# Reading a minibinder interface with a PIN domain protein

The starting design is a 79-residue helical minibinder that lays its second and third helices against a PIN domain-containing protein from Actinomycetes. All structures and binding outcomes here come from computation, and none has been measured.

Target sequence: MTRIVIDAQICVALIRHDVVLSAEHQLVAPAVLRSDVLNVLFGEVRAGRLSENQGRLELDQFAELKIRLLGDRVSRATAWKIARDLGWADPRPAEYLAVARLQADLLVTDDPHLLTGAKGITPVANRDALNQPPQLKISD

Starting binder sequence: SIMVTPSEAAEIAREKFIAYVREYSKKKYSDAELERAFLEWFGPFLRALAEAEREGEELDLDDLLEFLENHEKEWLELQ

The predicted pose of the binder on its target:
């Protein structure tokens, strides 16, 4: 079983069946994922890419996903340090890196900022990793 | 606040996990089984502690205890 941190865009891709989840993976995320999913879906509705009814449906589908939401004073302190060291103005994306470093084996994201920031902190991969069985070894 | 080194944090984590599982688990585990479970479940955390040690960092004990309590509960819930 591989513990994988996902972000909001990957979470929405799972809801829409744009990616397939291997049964051998456990999904985890910082609690901020709730707000980030809300922000993504709300933005799509305001942009006219998603109806209000479909936005509500996808929020309900998010609540049904098996994702363990994590976070505590250690992960928040770690996120603070990561954001400071990377020069980020906002520590909220660093919560994904903190949870991955402390409690997971892999971060899965398509976000260029997280992909760059994850280097030297946690293994990172694109969405295709969600449908693959665990690998024997990934280069750090 | 009380600060601990990464080496102290790792030992506290191990001792707390073993005691927690023995107190709250309905299943019985051998010492070897608990040690294996600890090393597997806390693997990412132990790696992070090793890096913190190389950087000379310390952890707040109260923050550590919060993390450990949540993390050991999660393991037991999955059994």
């Amino acid at each position: 079983m591989t513990r994988i941190v996902i972000d909001a865009q990957i979470c929405v891709a799972l809801i829409r069946h744009d990616v397939v989840l291997s049964a051998e993976h456990q999904l985890v995320a910082p609690a901020v994922l709730r707000s980030d999913v809300l922000n993504v879906l709300f933005g799509e509705v305001r942009a006219g890419r998603l109806s209000e009814n479909q936005g509500r449906l996808e929020l309900d589908q998010f609540a049904e996903l098996k994702i363990r939401l994590l976070g505590d004073r250690v992960s928040r302190a770690t996120a603070w340090k990561i954001a400071r060291d990377l020069g980020w103005a906002d520590p909220r994306p660093a919560e994904y890196l903190a949870v991955a470093r402390l409690q997971a084996d892999l971060l899965v994201t398509d976000d260029p900022h997280l992909l760059t920031g994850a280097k030297g902190i946690t293994p990172v991969a694109n969405r295709d990793a969600l449908n693959q069985p665990p690998q024997l070894k990934i280069s750090d | 606040s009380i600060m601990v080194t990464p080496s102290e944090a790792a030992e506290i984590a191990r001792e707390k996990f073993i005691a927690y599982v023995r107190e709250y688990s309905k299943k019985k585990y051998s010492d070897a089984e608990l040690e294996r479970a600890f090393l597997e479940w806390f693997g990412p955390f132990l790696r992070a502690l090793a890096e913190a040690e190389r950087e000379g960092e310390e952890l707040d004990l109260d923050d550590l205890l919060e993390f450990l309590e949540n993390h050991e509960k999660e393991w037991l819930e999955l059994q």

On binder helix 2, W41 meets target R3, P44 rests on target Q103 and A104, and F45 shares a backbone hydrogen bond with target L102. Binder E51 pairs with target R101, and binder E55 and E57 with target K81. On helix 3, binder D62, D63 and E66 gather around target R73, F67 and H71 meet target Q103, and E74 and E77 pair with target R68.

Each mutant is compared with the baseline, the best design so far.

## Helix 2 and the end of helix 3

A48I enlarges a helix 2 alanine that only grazes target R101 and L102. The mutation is predicted to weaken binding greatly. No reliable pose emerges, so there are no new contacts to read. Isoleucine branches right next to the backbone, which may be awkward where the helix runs close to the target.

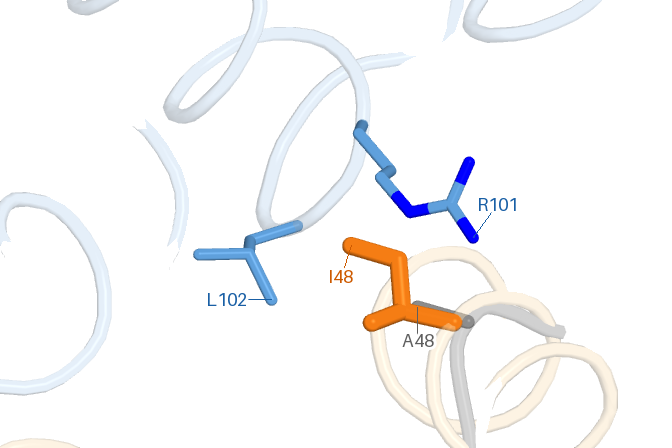
A48I overlaid on the baseline pose, with the old side chain in gray, the new one in orange, and target R101 and L102 in blue. Throughout, dashed lines are the polar contacts of just the one model drawn; the text follows the consensus of the predictions, so the two can differ.

E51Q removes the charge from a helix 2 glutamate that forms a salt bridge with target R101. In silico, the mutant performs about as well as the baseline, which stays. Q51 still lies against R101, suggesting that the charge pair adds little, as is common where water competes for both partners.

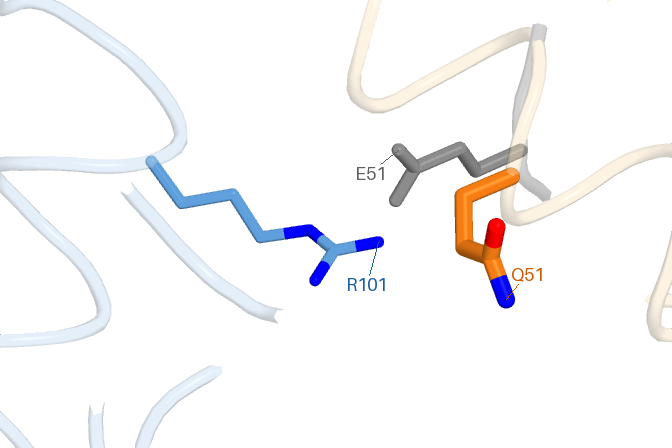
E51Q beside target R101.

Near the end of helix 3, L78F puts an aromatic ring in place of a leucine that just brushes target Q26 and R68. The calculation disfavors it. F78 does pack against both residues, and binder E74 gains contact with target L70. More contact is not necessarily better: a large nonpolar ring may be a poor partner for an amide and a charged group.

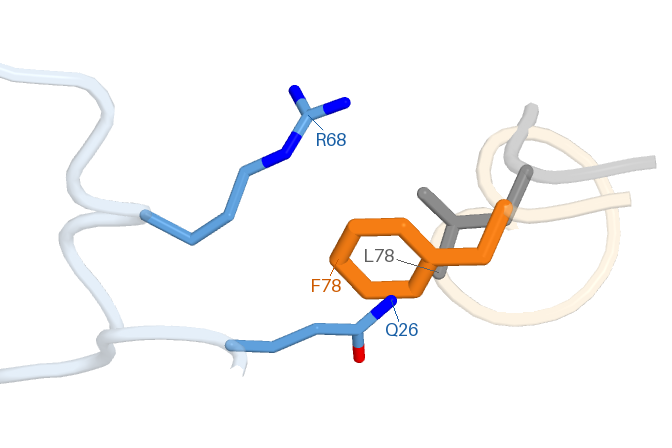
L78F with target Q26 and R68.

A48K returns to the alanine at the edge of target R101 and L102. This mutant underperforms badly in silico, and the model cannot place it with confidence. Lysine would bring a positive charge near R101, so repulsion is a plausible but unconfirmed cause.

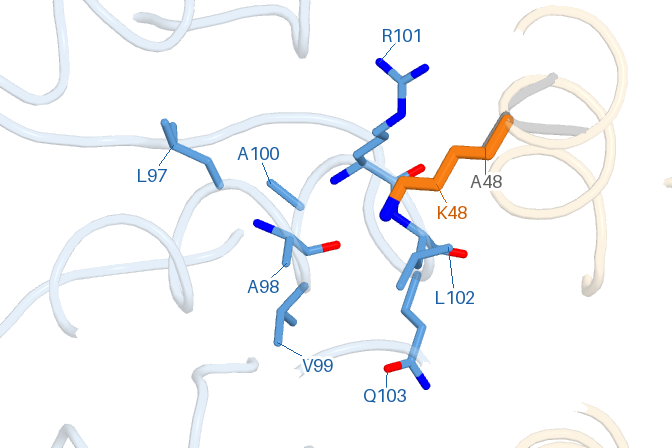
A48K superimposed on the baseline pose, near the target stretch from L97 to Q103.

## Around target R73 and Q103

Binder E66, on helix 3, packs against target D72 and R73, hydrogen-bonds to the R73 backbone and forms a salt bridge with its side chain. E66Y is strongly disfavored by the calculation. No dependable pose remains, perhaps because a rigid ring cannot settle where the slender, flexible glutamate lies.

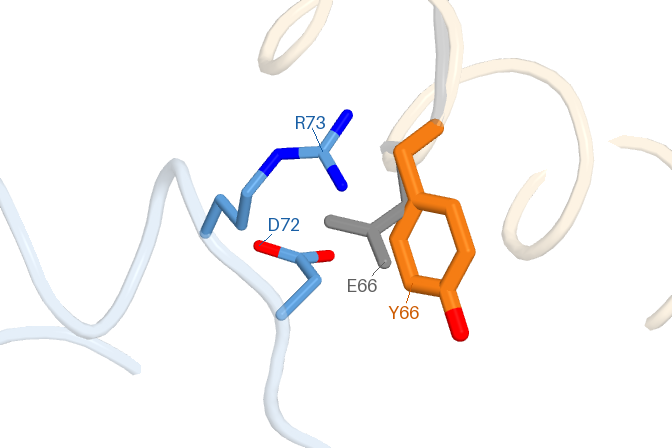
E66Y laid onto the baseline pose beside target D72 and R73.

F67E puts an acid in place of the neighboring phenylalanine, which rests on target D72, V74 and Q103. Binding is predicted to weaken sharply, again without a trustworthy pose. The mutation probably both removes nonpolar packing on V74 and sets a negative charge near D72.

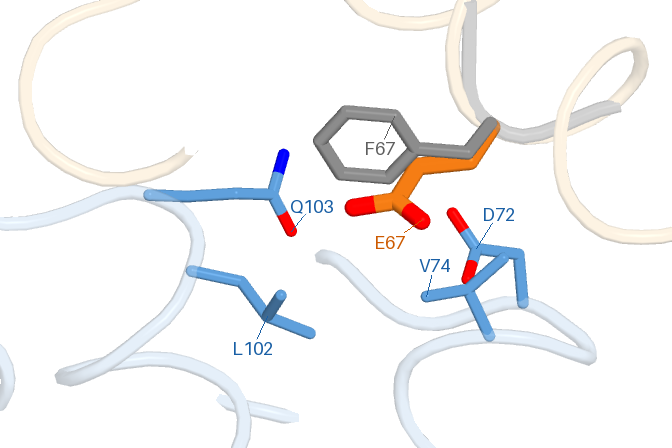
F67E placed on the baseline pose among target D72, V74, L102 and Q103.

E66Q swaps the glutamate that contacts target D72 and R73 for its neutral amide. The calculation finds little difference, and the baseline is kept. Q66 makes no lasting target contact, so even this well-connected glutamate appears replaceable by a polar residue of similar shape.

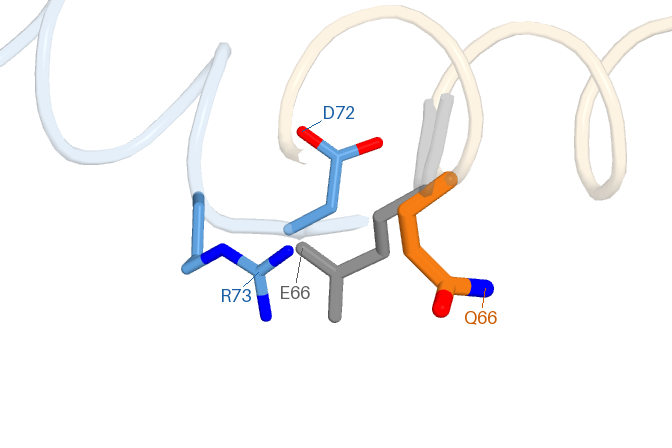
E66Q with target D72 and R73.

P44V replaces the helix 2 proline that sits on target Q103 and A104. The mutant falls far short of the baseline in silico. V44 keeps those contacts and adds target L102, but the backbone hydrogen bond between binder F45 and L102 disappears, as does the bond from binder E66 to the R73 backbone. Proline may shape the helix so that both regions can seat together.

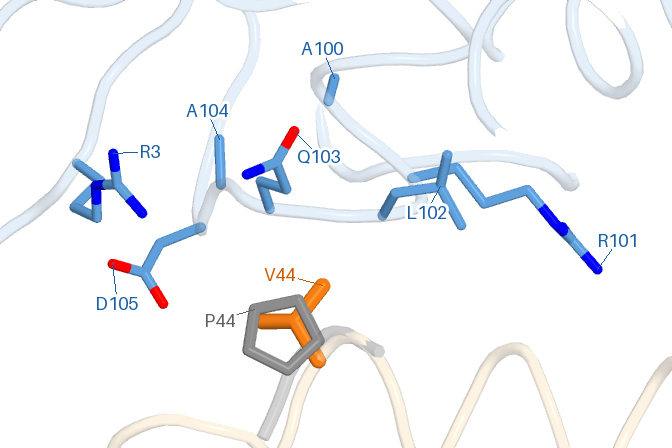
P44V with target R3 and the stretch from A100 to D105.

E66D shortens the acid that reaches target R73 across D72, while keeping its charge. It is predicted to weaken binding. D66 ends up near the like charge of D72, and binder D62 loses its backbone hydrogen bond to R73. The shorter side chain seems to meet repulsion without reaching its partner.

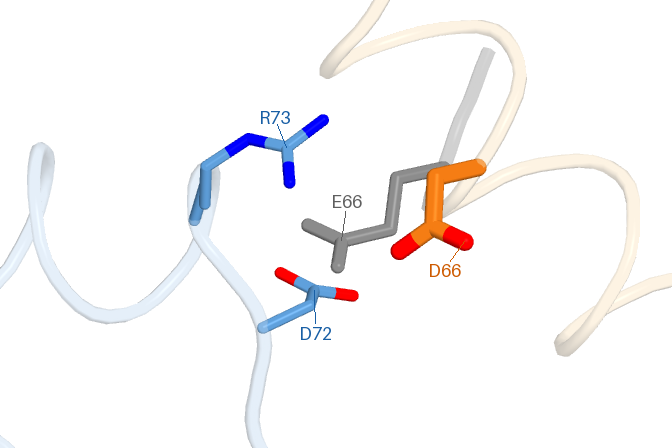
E66D next to target D72 and R73.

E66I tries a branched, nonpolar residue in place of the same glutamate beside target D72 and R73. The calculation disfavors this mutant. I66 holds no persistent contact, and the D62 bond to R73 is again lost. Since glutamine is tolerated while tyrosine, aspartate and isoleucine are not, length, flexibility and polarity appear to matter more here than charge alone.

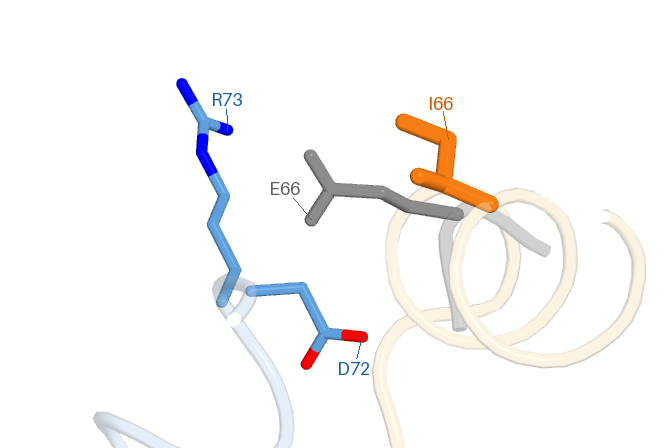
E66I alongside target D72 and R73.

## Helix 3 and the loop before it

E74N shortens and neutralizes a helix 3 glutamate that packs on target R68 and forms a salt bridge with it. The mutant outperforms the starting design in silico and becomes the baseline. N74 keeps the packing and hydrogen-bonds to R68. A compact amide may fit against this target strand better than a longer acid does.

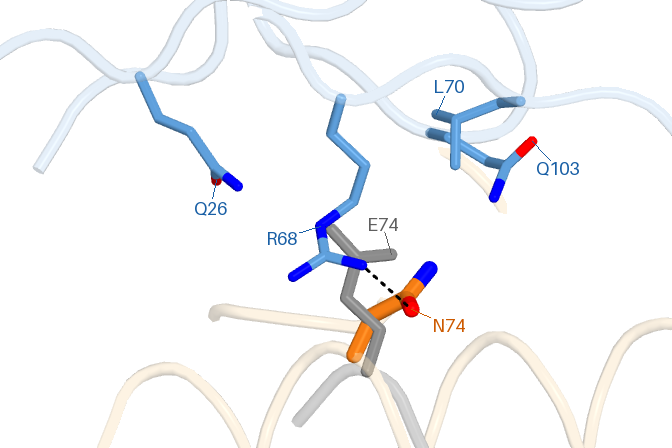
E74N with target Q26, R68, L70 and Q103.

D60P alters the loop leading into helix 3, where the aspartate has no stable contact with the target. The mutation is predicted to strengthen binding and is carried forward with E74N. P60 makes no steady contact either, although binder P44 now also packs on target L102. The effect is presumably indirect: proline restricts the backbone and may help position the helices.

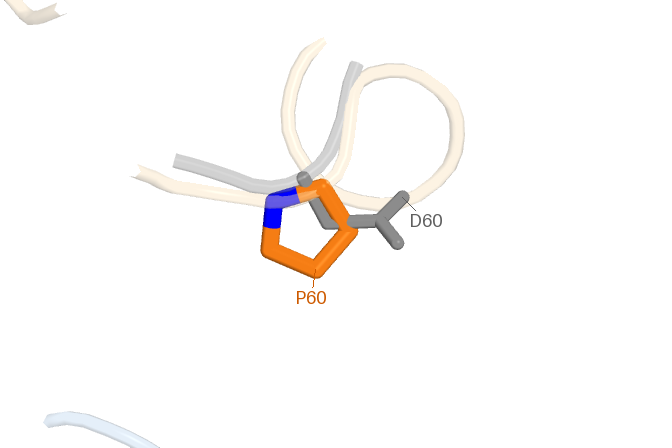
D60P, with no target residue near enough to be drawn.

In this baseline, binder L78 packs against target Q26. L78D is favored by the calculation and joins the baseline. D78 hydrogen-bonds to Q26 and forms a salt bridge with target R68, while binder N74 gives up a hydrogen bond to R68. Together with the phenylalanine result, this suggests that the patch prefers polar complementarity to nonpolar bulk.

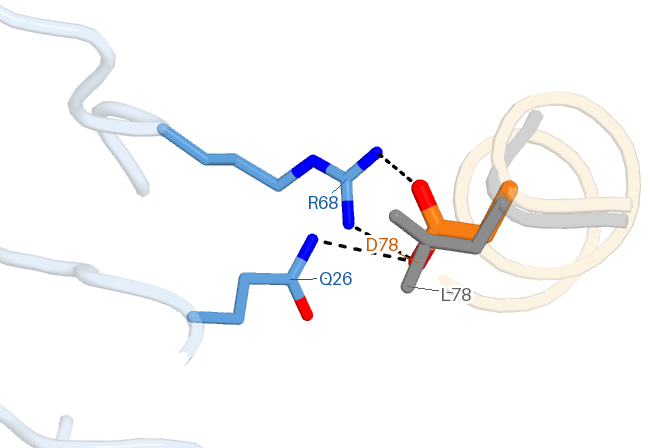
L78D with target Q26 and R68.

## Across both helices

Binder A48 now packs on target R101, and A48Y gives it a large aromatic side chain. Predicted binding is essentially unchanged, so alanine stays. Y48 lies against both R101 and L102. Size alone therefore does not explain the isoleucine and lysine results. Tyrosine may fit because it is flat, uncharged and unbranched next to the backbone, though it is also tested on a different baseline.

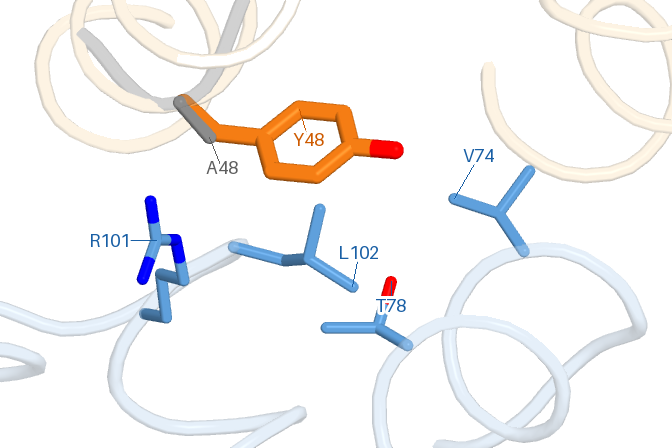
A48Y among target V74, T78, R101 and L102.

W41Y trims the helix 2 tryptophan that packs on target R3 and shares a backbone hydrogen bond with it. The calculation rates the two about equally, and tryptophan is retained. Y41 preserves both interactions, so either ring seems adequate. Elsewhere, binder E40 loses a backbone hydrogen bond to R3, and binder E55 regains its salt bridge with target K81.

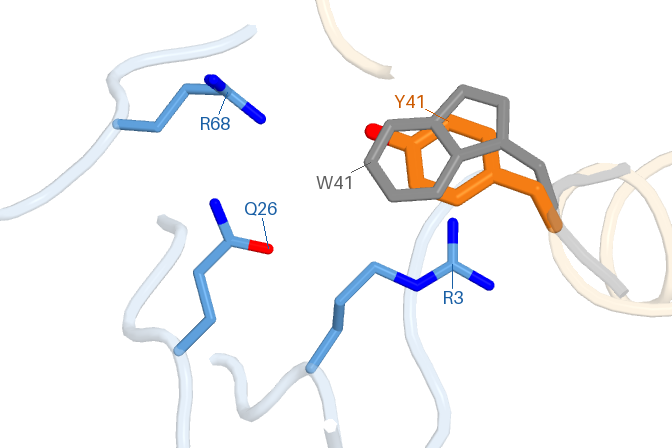
W41Y with target R3, Q26 and R68.

N74E restores glutamate where asparagine currently packs on target R68 and shares a backbone hydrogen bond with it. The reversion underperforms in silico. E74 keeps the packing but forms neither that bond nor its original salt bridge, possibly because binder D78 now pairs with R68. The E40 bond is lost and the E55 bridge gained, as in W41Y, so those shifts probably do not explain the drop. Asparagine is preferred in both backgrounds.

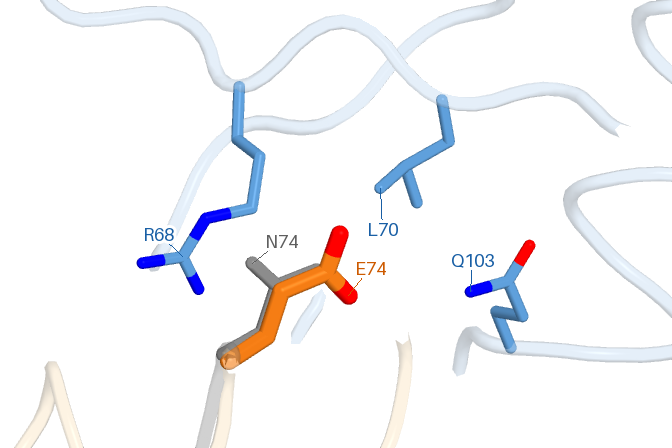
N74E with target R68, L70 and Q103.

D63L replaces a helix 3 aspartate that packs on target R73 and forms a salt bridge with it. A large loss of binding is predicted. L63 still touches R73, and binder D62 takes over the salt bridge, but D62 loses its backbone hydrogen bond, and binder E66 loses both its packing on R73 and its bond to the R73 backbone. D63 likely holds the arginine where its neighbors can engage it.

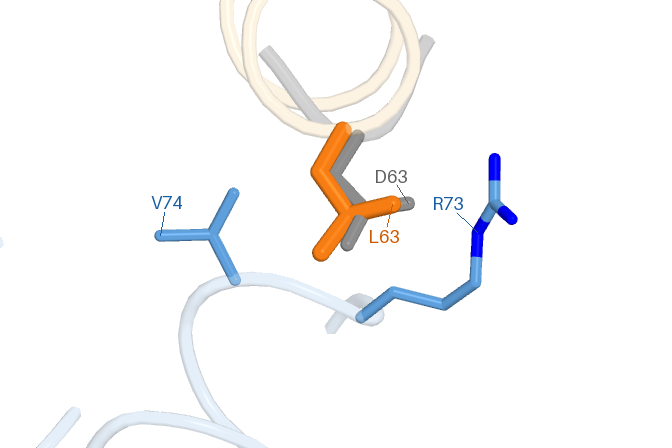
D63L beside target R73 and V74.

E40R reverses the charge of a helix 2 residue linked to target R3 by a backbone hydrogen bond. The mutant is roughly level with the baseline in silico and is not adopted. R40 keeps that bond, hydrogen-bonds to the backbone of target M1 and forms a salt bridge with target D105, while binder E55 again pairs with K81. However, R40 also sits near the positive R3, so attraction and repulsion may cancel.

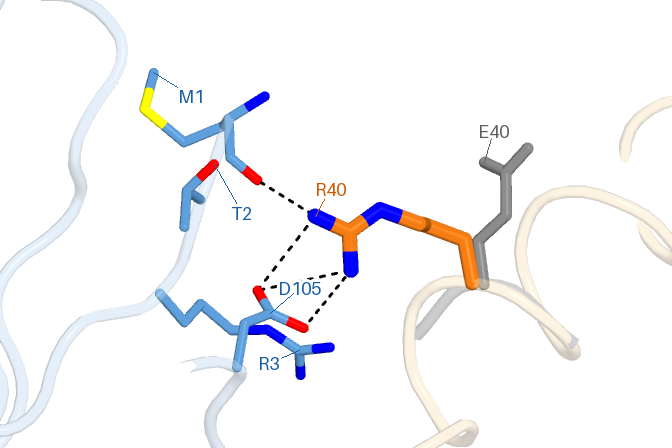
E40R with target M1, T2, R3 and D105.

## What the target wants

The best design overall is D60P/E74N/L78D. It has a confidently modelled interface and is predicted to bind far better than the starting design.

Final binder sequence: SIMVTPSEAAEIAREKFIAYVREYSKKKYSDAELERAFLEWFGPFLRALAEAEREGEELPLDDLLEFLENHEKNWLEDQ

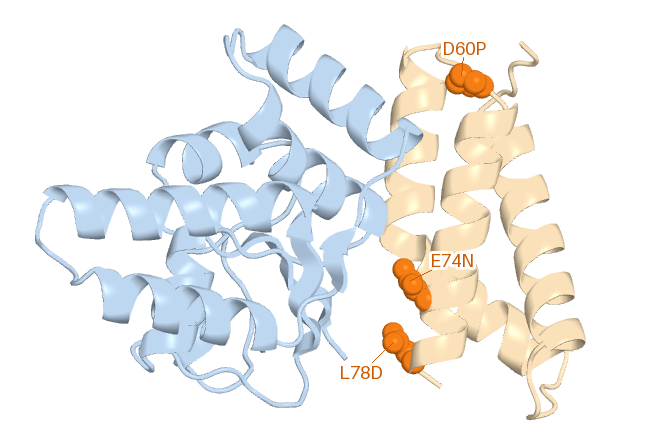
The final complex, with the target in pale blue, the binder in pale orange and the D60P/E74N/L78D side chains as orange spheres.

The predictions favor keeping binder P44 on target L102, Q103 and A104, aromatic F67 on target D72, V74 and Q103, and acidic D63 at target R73. Binder F45 and H71 also contact this central region, but neither is mutated here. Position 66 suits a long, flexible polar residue, either glutamate or glutamine.

At the target strands bearing Q26 and R68, the calculation prefers short polar side chains: asparagine at binder position 74 and aspartate at 78. It also favors proline at loop position 60, outside the contact surface. There is more latitude along helix 2, where R40, Y41, Y48 and Q51 are each tolerated without a clear gain.

The predictions argue against valine at binder position 44, isoleucine or lysine at 48, leucine at 63, tyrosine, isoleucine or aspartate at 66, glutamate at 67 or 74, and phenylalanine at 78. Overall, they favor side chains that match the local chemistry while preserving the backbone hydrogen bonds around target L102 and R73.